The target is the single-stranded DNA-binding protein of Pseudomonas, or possibly one domain of it. Its binding site consists mostly of strands, with adjoining loops, and mixes hydrophobic patches with charged residues.

Target sequence: MELKVEVEGIKKSGVSKSNTPYFILACYVVLPGVKHPQACDLFSDKALNPGTYDVPAAFSIKENRPHFELKLSEAKGSKIGQAA

Starting design, an 88-residue minibinder: SDIEEVTDKILDKNFEPFLKQVKKNDKFSGIDEEDARKQLRIILKIFLSILKKENPKLFLEQFKNGKAEIVLNKDGSISITLDVDKSQ

All structures and binding outcomes here are computed predictions, not measurements.

At the start, a binder loop lies against target Y22 and F43, the binder's second helix runs from target K12 to F59, and its second strand pairs with the backbone of target P66 and F68. Each candidate is made from the incumbent, the best design so far, and compared with it. Changes always refer to the binder.

## Candidate 1

The S29D/E33D/F47H variant is assessed against the starting design, and its predicted binding is better. In the binder loop, D29 rests against target K17 and hydrogen-bonds to its backbone, where serine only grazed it. On the second helix, H47 keeps the phenylalanine's contacts with target F59, P66, H67 and F68, while position 33 has no steady partner either way. The new hydrogen bond may help, but no change is isolated. All three carry forward.

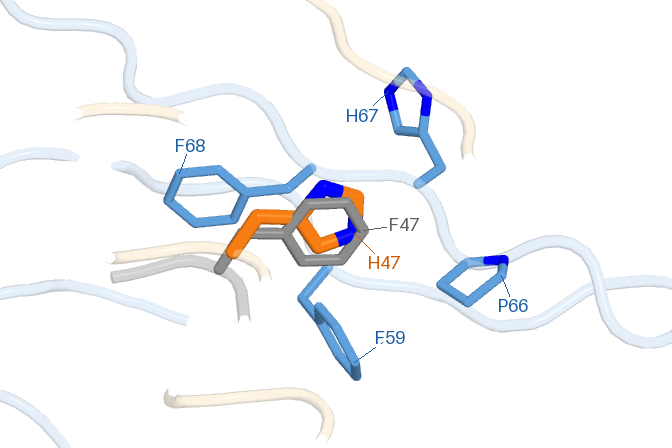
F47H beside target F59, P66, H67 and F68, with the old side chain in gray, the new one in orange and target residues in blue. Dashes in these pictures mark polar contacts in a single prediction; the description keeps to bonds found in a majority of the models.

## Candidate 2

Should the binder carry D29S/E54P, its predicted affinity falls sharply. S29 lets go of target K17, and P54 loses the glutamate's contact with target F59. Proline lacks a backbone amide hydrogen and may distort the second helix, which would fit binder H47 also losing target P66 and H67. The incumbent stays.

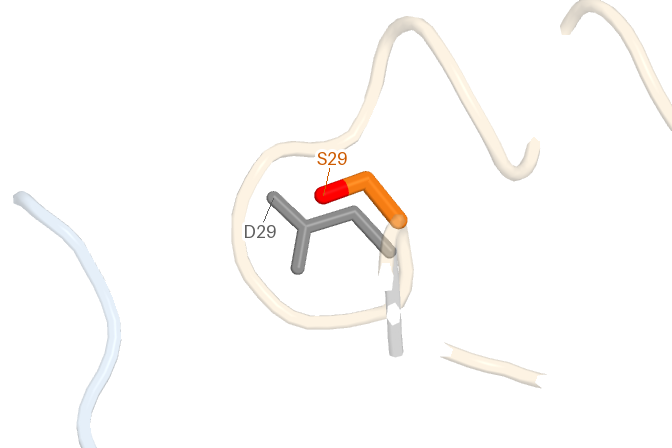
D29S, with the old binder laid onto the new pose.

## Candidate 3

Assuming the binder acquires F28Y/D29S/H47F, the modelled complex is about as stable as before. Binder F28 touches target Y22, F43, S44 and D45, whereas tyrosine keeps only F43. Binder F47 has the same partners as histidine, and S29 now holds the backbone of target K17, so that bond does not require aspartate. Nothing carries forward.

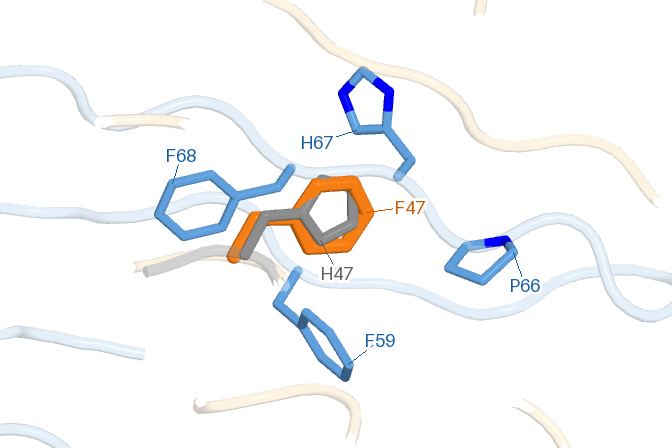
H47F beside target F59, P66, H67 and F68.

## Candidate 4

I31V/K53I yields a binder predicted to grip the target about as firmly as the incumbent. The smaller V31 in the loop still meets target Y22 and F43. On the second helix, I53 keeps target P32 and adds G33. The interface is little altered, and the incumbent stays.

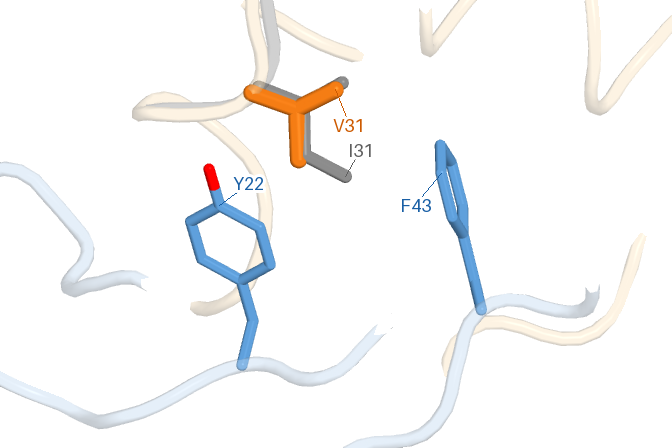
I31V beside target Y22 and F43.

## Candidate 5

The G30F/H47V variant is set against the incumbent, and its predicted binding is worse. In the loop, F30 trades glycine's backbone hydrogen bond to target Y22 for a packing contact. Binder V47 keeps target F59 and F68 but no longer reaches P66 or H67. Either the loss of a flexible glycine or the shorter side chain could be responsible. Neither change is kept.

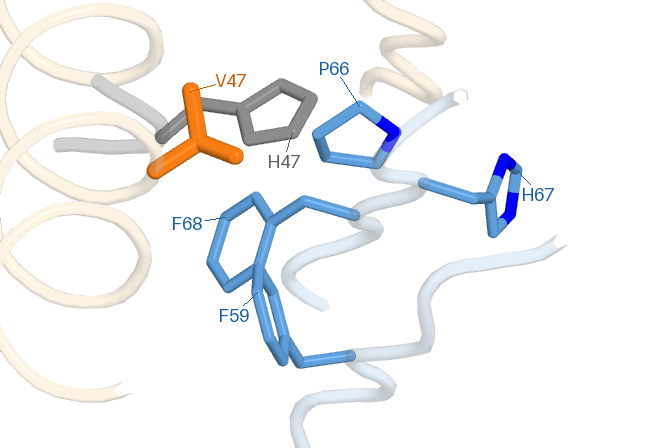
H47V beside target F59, P66, H67 and F68.

## Candidate 6

Should the binder carry I43V/L51H/D83K, its affinity is expected to drop steeply. On the second helix, V43 loses target F68, while H51 keeps target F59 and P66 and adds I61, placing a polar ring among hydrophobic residues. Binder loop position 83, previously in faint contact, now brings a positive charge close to target R65. Poorer packing and repulsion are both plausible causes. The incumbent stays.

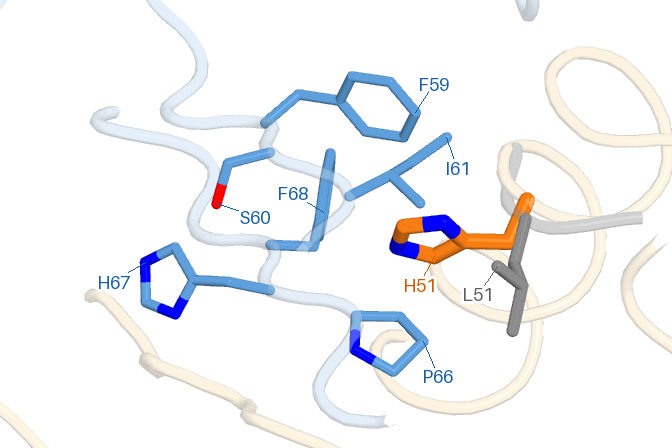
L51H beside target F59, I61, P66 and their neighbors.

## Candidate 7

Assuming the binder acquires I31V/I78V, the complex is predicted to be more stable. V31 retains target Y22 and F43, and V78 on the second strand only brushes target F68, E69 and L70, as isoleucine did. Binder Q39 moves its hydrogen bond from the backbone of target F43 to that of D41. These contacts do not clearly explain the gain. Both changes carry forward.

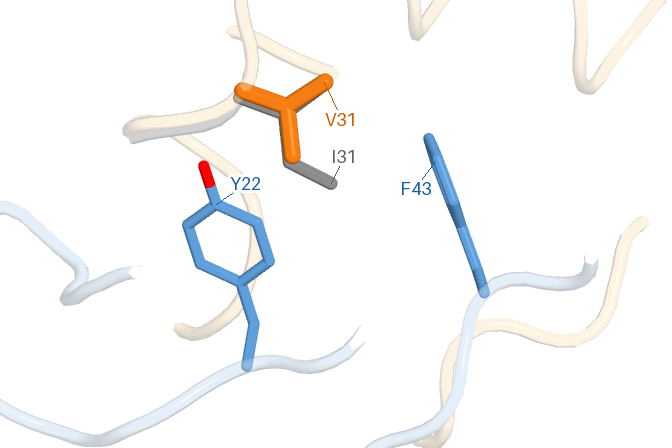
I31V beside target Y22 and F43.

## Candidate 8

I43M/K53N yields a binder predicted to grip the target more firmly than the incumbent. M43 only skims target L42 and F68, where isoleucine sat against F68, and N53 keeps lysine's contact with target P32. Elsewhere, binder I50 gains target L3 and binder L58 loses target P66. The source of the improvement is not evident. Both changes enter the incumbent.

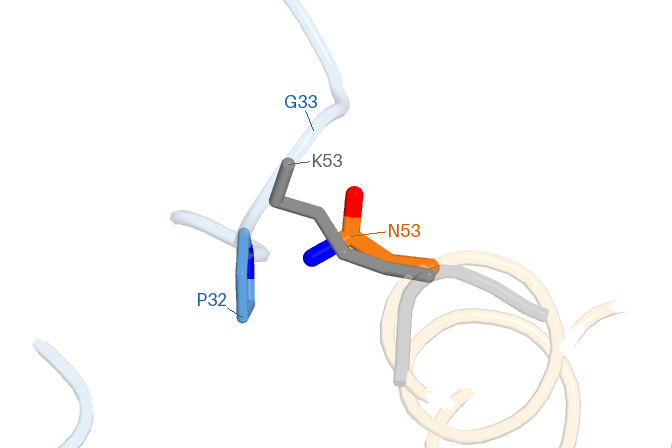
K53N beside target P32 and G33.

## Candidate 9

The K27P/V31D variant is compared with the incumbent, and its predicted binding is far worse. Beforehand, binder K27 has only glancing contacts and V31 lies against target Y22 and F43. The variant cannot be placed reliably, so its contacts are unknown. A charge facing aromatic rings, or a proline constraining the loop, could be at fault. The incumbent stays.

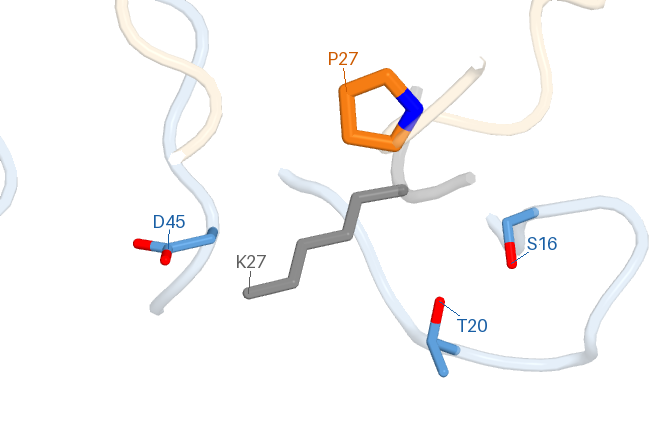
K27P near target S16, T20 and D45, with the variant laid onto the earlier design's pose.

## Candidate 10

Should the binder carry Q39H/S49V, its computed affinity falls. On the second helix, H39 keeps glutamine's packing against target L42 and F43, but hydrogen-bonds to the backbone of F43 instead of D41. Binder V49 settles against target L31, which serine scarcely reached. Binder K38 also comes near the like-charged target K11. Neither change is kept.

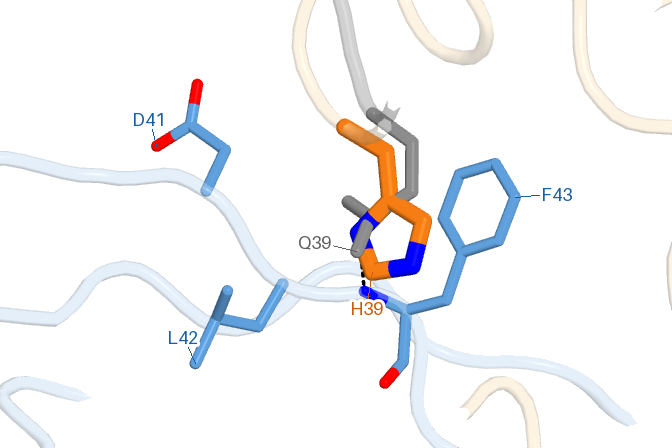
Q39H beside target D41, L42 and F43.

## Candidate 11

Assuming the binder acquires D26K/Q39H, the modelled complex is less stable. H39 makes the same switch from target D41 to F43. In the binder loop, the backbone at position 26 keeps its hydrogen bond to target S16 but loses the one to S18. The salt bridge from binder E69 to target R65 also disappears. The incumbent stays.

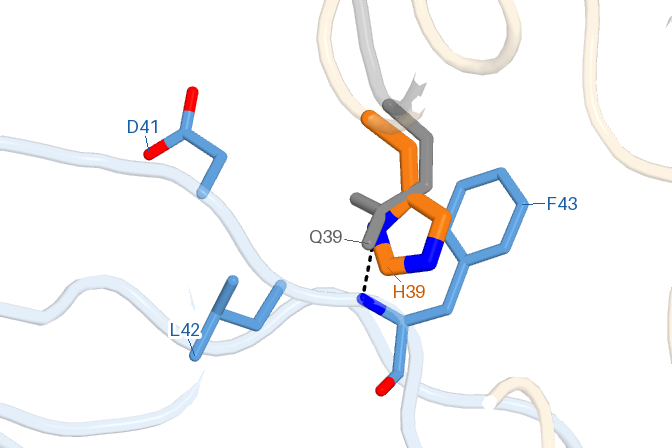
Q39H with target D41, L42 and F43.

## Candidate 12

D26K/Q39H/S49V yields a binder expected to grip the target less firmly than the incumbent. K26 again loses target S18, H39 again bonds to target F43, and V49 now reaches target L31 and V34. The added hydrophobic contact does not rescue the previous pair. Suspicion falls on the recurring Q39H, though it is not isolated, and nothing carries forward.

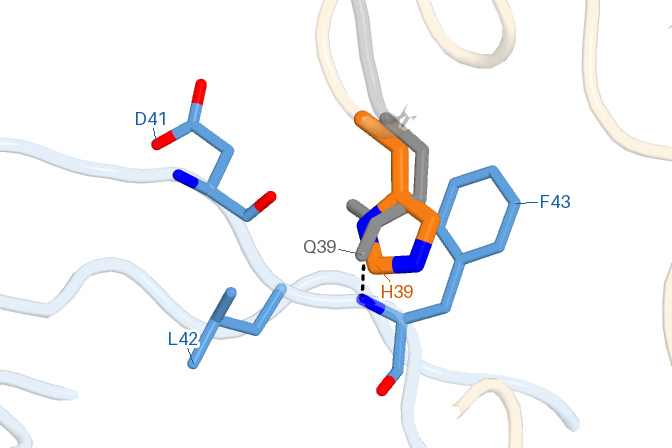
Q39H next to target D41, L42 and F43.

## Candidate 13

The G30F/V31T variant is weighed against the incumbent, and its predicted binding is far worse. The pose shifts, and neither new residue holds a steady contact. Gone are G30's backbone bond to target Y22 and the packing of binder V31 and F28 against target Y22 and F43. Threonine is close to valine in shape, so its polarity or the bulk at position 30 may unseat the loop. The incumbent stays.

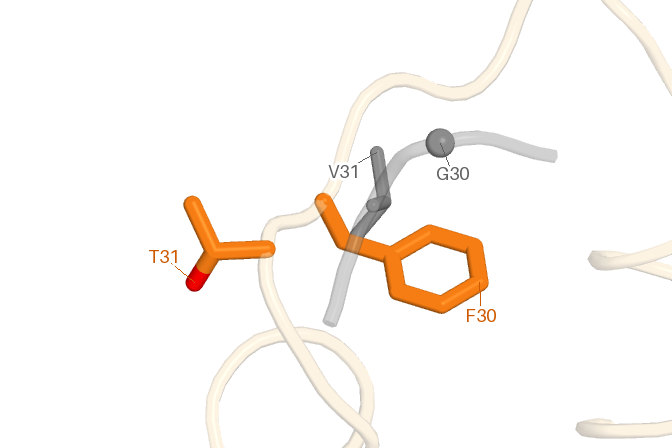
G30F/V31T, with the old binder laid onto the new pose.

## Candidate 14

Should the binder carry Q39L/I46F/N53M, its predicted affinity holds about steady. L39 retains target L42 and F43 without the hydrogen bond to D41. Midway along the second helix, F46 keeps target V29, L31 and F68 and adds Q38 and C40, while M53 stays against target P32. Either the hydrogen bond is dispensable or the extra packing offsets its loss. The changes are not adopted.

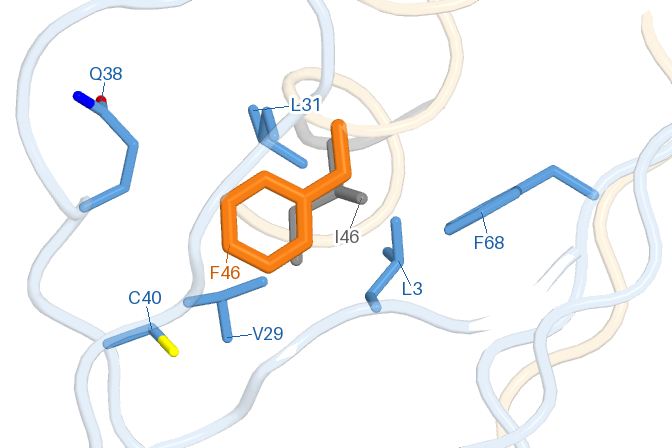
I46F among target L3, V29, L31, Q38, C40 and F68.

## Candidate 15

Assuming the binder acquires N53I/N73K, the complex is expected to be about as stable as before. I53 touches target G33 as well as P32. On the first strand, K73 replaces a hydrogen bond to target E69 with a salt bridge. Losses elsewhere may cancel any benefit, since binder Q39 releases target D41 and binder I50 leaves target L3. The incumbent stays.

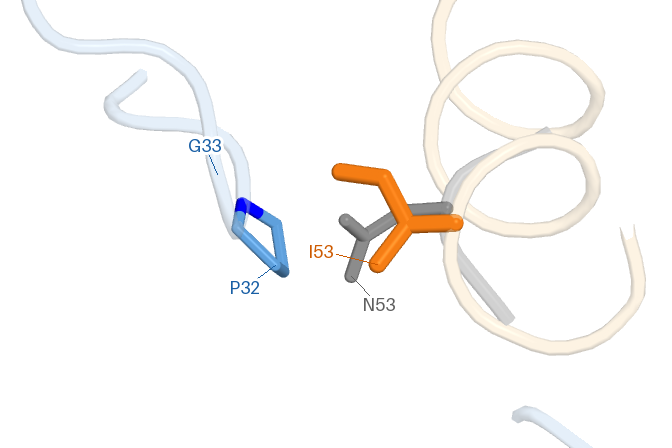
N53I beside target P32 and G33.

## Candidate 16

Q39H/D83E yields a binder predicted to grip the target less firmly than the incumbent. E83 preserves the salt bridge that aspartate makes with target R65, and H39 once more moves the hydrogen bond from target D41 to F43. With so conservative a companion, histidine is the likelier cause. Because the leucine variant tolerates losing the bond to target D41, the rigid, polar ring may be the difficulty. Neither change is kept.

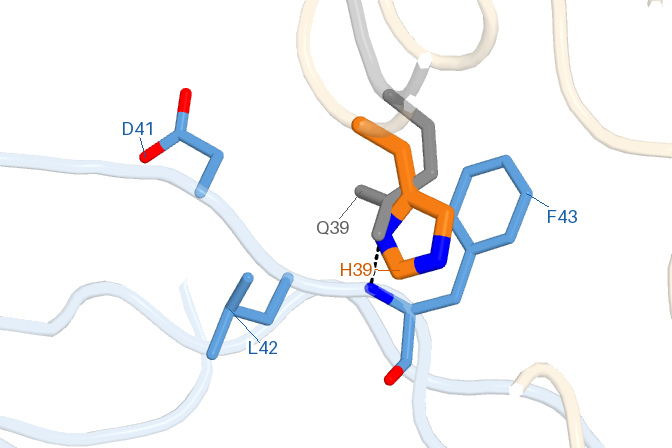
Q39H alongside target D41, L42 and F43.

## Candidate 17

The V31F/H47Y/V84F variant is assessed against the incumbent, and its predicted binding is far worse. F31 keeps target F43 but exchanges Y22 for I24. Y47 loses target H67 and the hydrogen bond that the incumbent's histidine makes to the backbone of target P66. Near the binder's end, F84 adds target N64 to P66. Binder F28 loses target Y22 and S44, suggesting that bulk at position 31 displaces the loop. The incumbent stays.

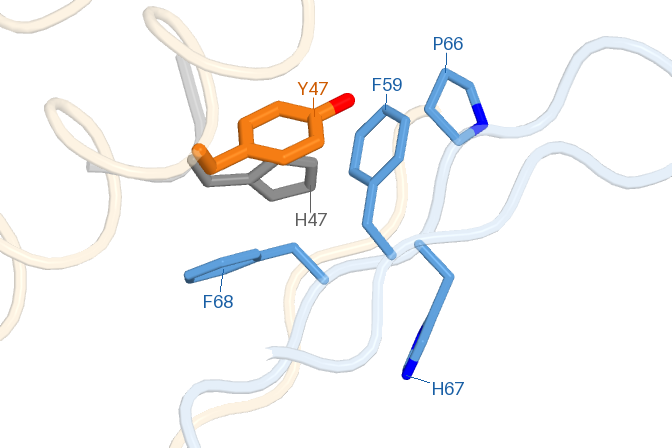
H47Y beside target F59, P66, H67 and F68.

## Candidate 18

Should the binder carry D32Y/Q39R/D75E, its predicted affinity falls sharply. In the loop, Y32 gives up a salt bridge with target K12 to lean on F43. R39 touches target D41 but leaves L42 and F43. Between the binder's strands, E75 loses the hydrogen bond to target S73 and approaches the like-charged target E69. Any of these could contribute, and none is kept.

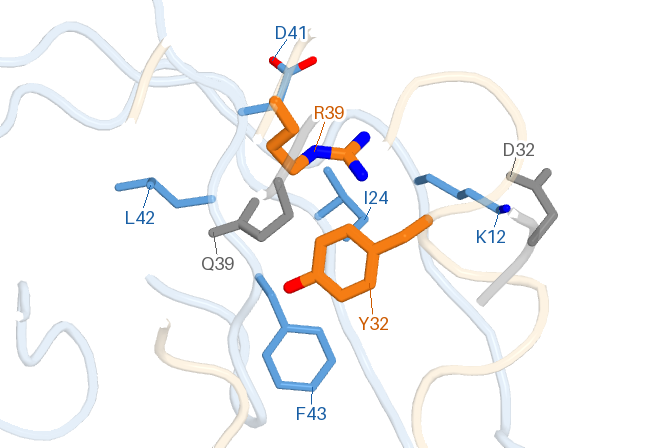
Q39R and D32Y with target K12, I24, D41, L42 and F43.

## Candidate 19

Assuming the binder acquires F28L/H47N, the modelled complex is less stable. L28 keeps target Y22 and F43 but loses S44 and D45. N47 retains only target F68, giving up F59, H67 and both the packing and the hydrogen bond at P66. Each change removes a ring, so reduced surface coverage is a reasonable explanation. The incumbent stays.

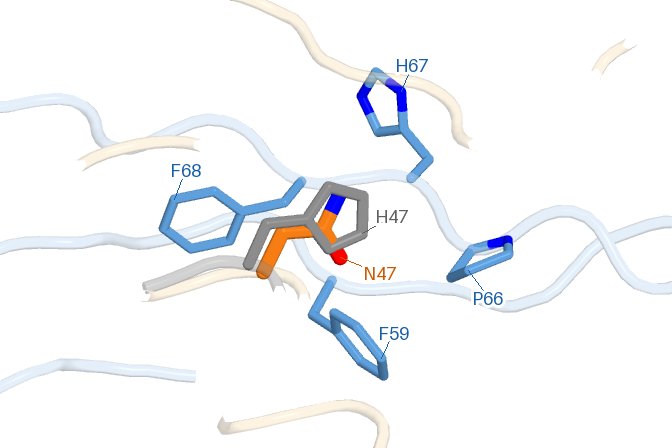
H47N beside target F59, P66, H67 and F68.

## The resulting design

The best design overall is candidate 8, which carries S29D/I31V/E33D/I43M/F47H/K53N/I78V relative to the start. It is predicted to bind far better than the starting design, and its interface is modelled with confidence.

Final sequence: SDIEEVTDKILDKNFEPFLKQVKKNDKFDGVDDEDARKQLRIMLKIHLSILKNENPKLFLEQFKNGKAEIVLNKDGSVSITLDVDKSQ

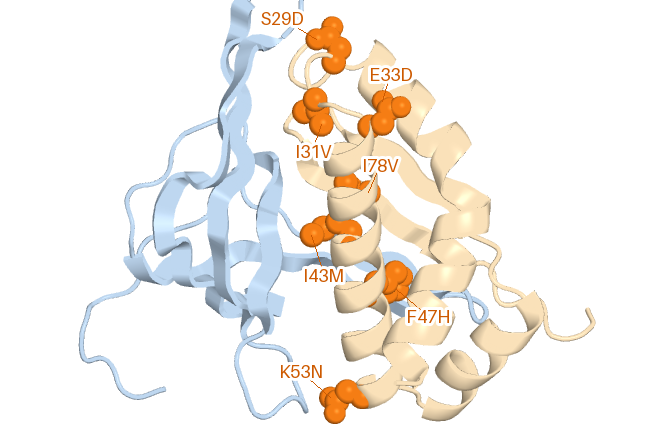
The whole final complex, with the target in pale blue, the binder in pale orange and side chains that differ from the start as orange spheres.

## What the target wants

Every candidate combines changes, so preferences at single positions are inferences. Against target Y22 and F43, the predictions favor a binder loop with an aromatic residue at 28, glycine at 30 and valine or isoleucine at 31. Around these, binder D26 and D29 hydrogen-bond to target S16, K17 and S18, and the acidic D32 and D35 pair with target K12.

Along the binder's second helix, they favor glutamine at 39, with leucine a possible alternative, and hydrophobic side chains at 46, 50 and 51 to cover the surface around target V29, F59, P66 and F68. Binder position 47 suits histidine or phenylalanine. Position 43 accommodates methionine or isoleucine, while 53 accepts charged, polar and hydrophobic residues.

The favored design also keeps the backbone pairing of binder I80 and L82 with target F68 and P66. Acidic binder residues at 69 and 83 face target R65, and polar ones at 73, 75, 77 and 79 engage target E69 and S73.

In the binder, the predictions argue most consistently against histidine at 39, phenylalanine at 30, and charged, polar or bulky residues at 31. With less support, they also disfavor arginine at 39, valine, asparagine or tyrosine at 47, proline at 27 or 54, loss of the acid at 32, and a positive charge beside target R65.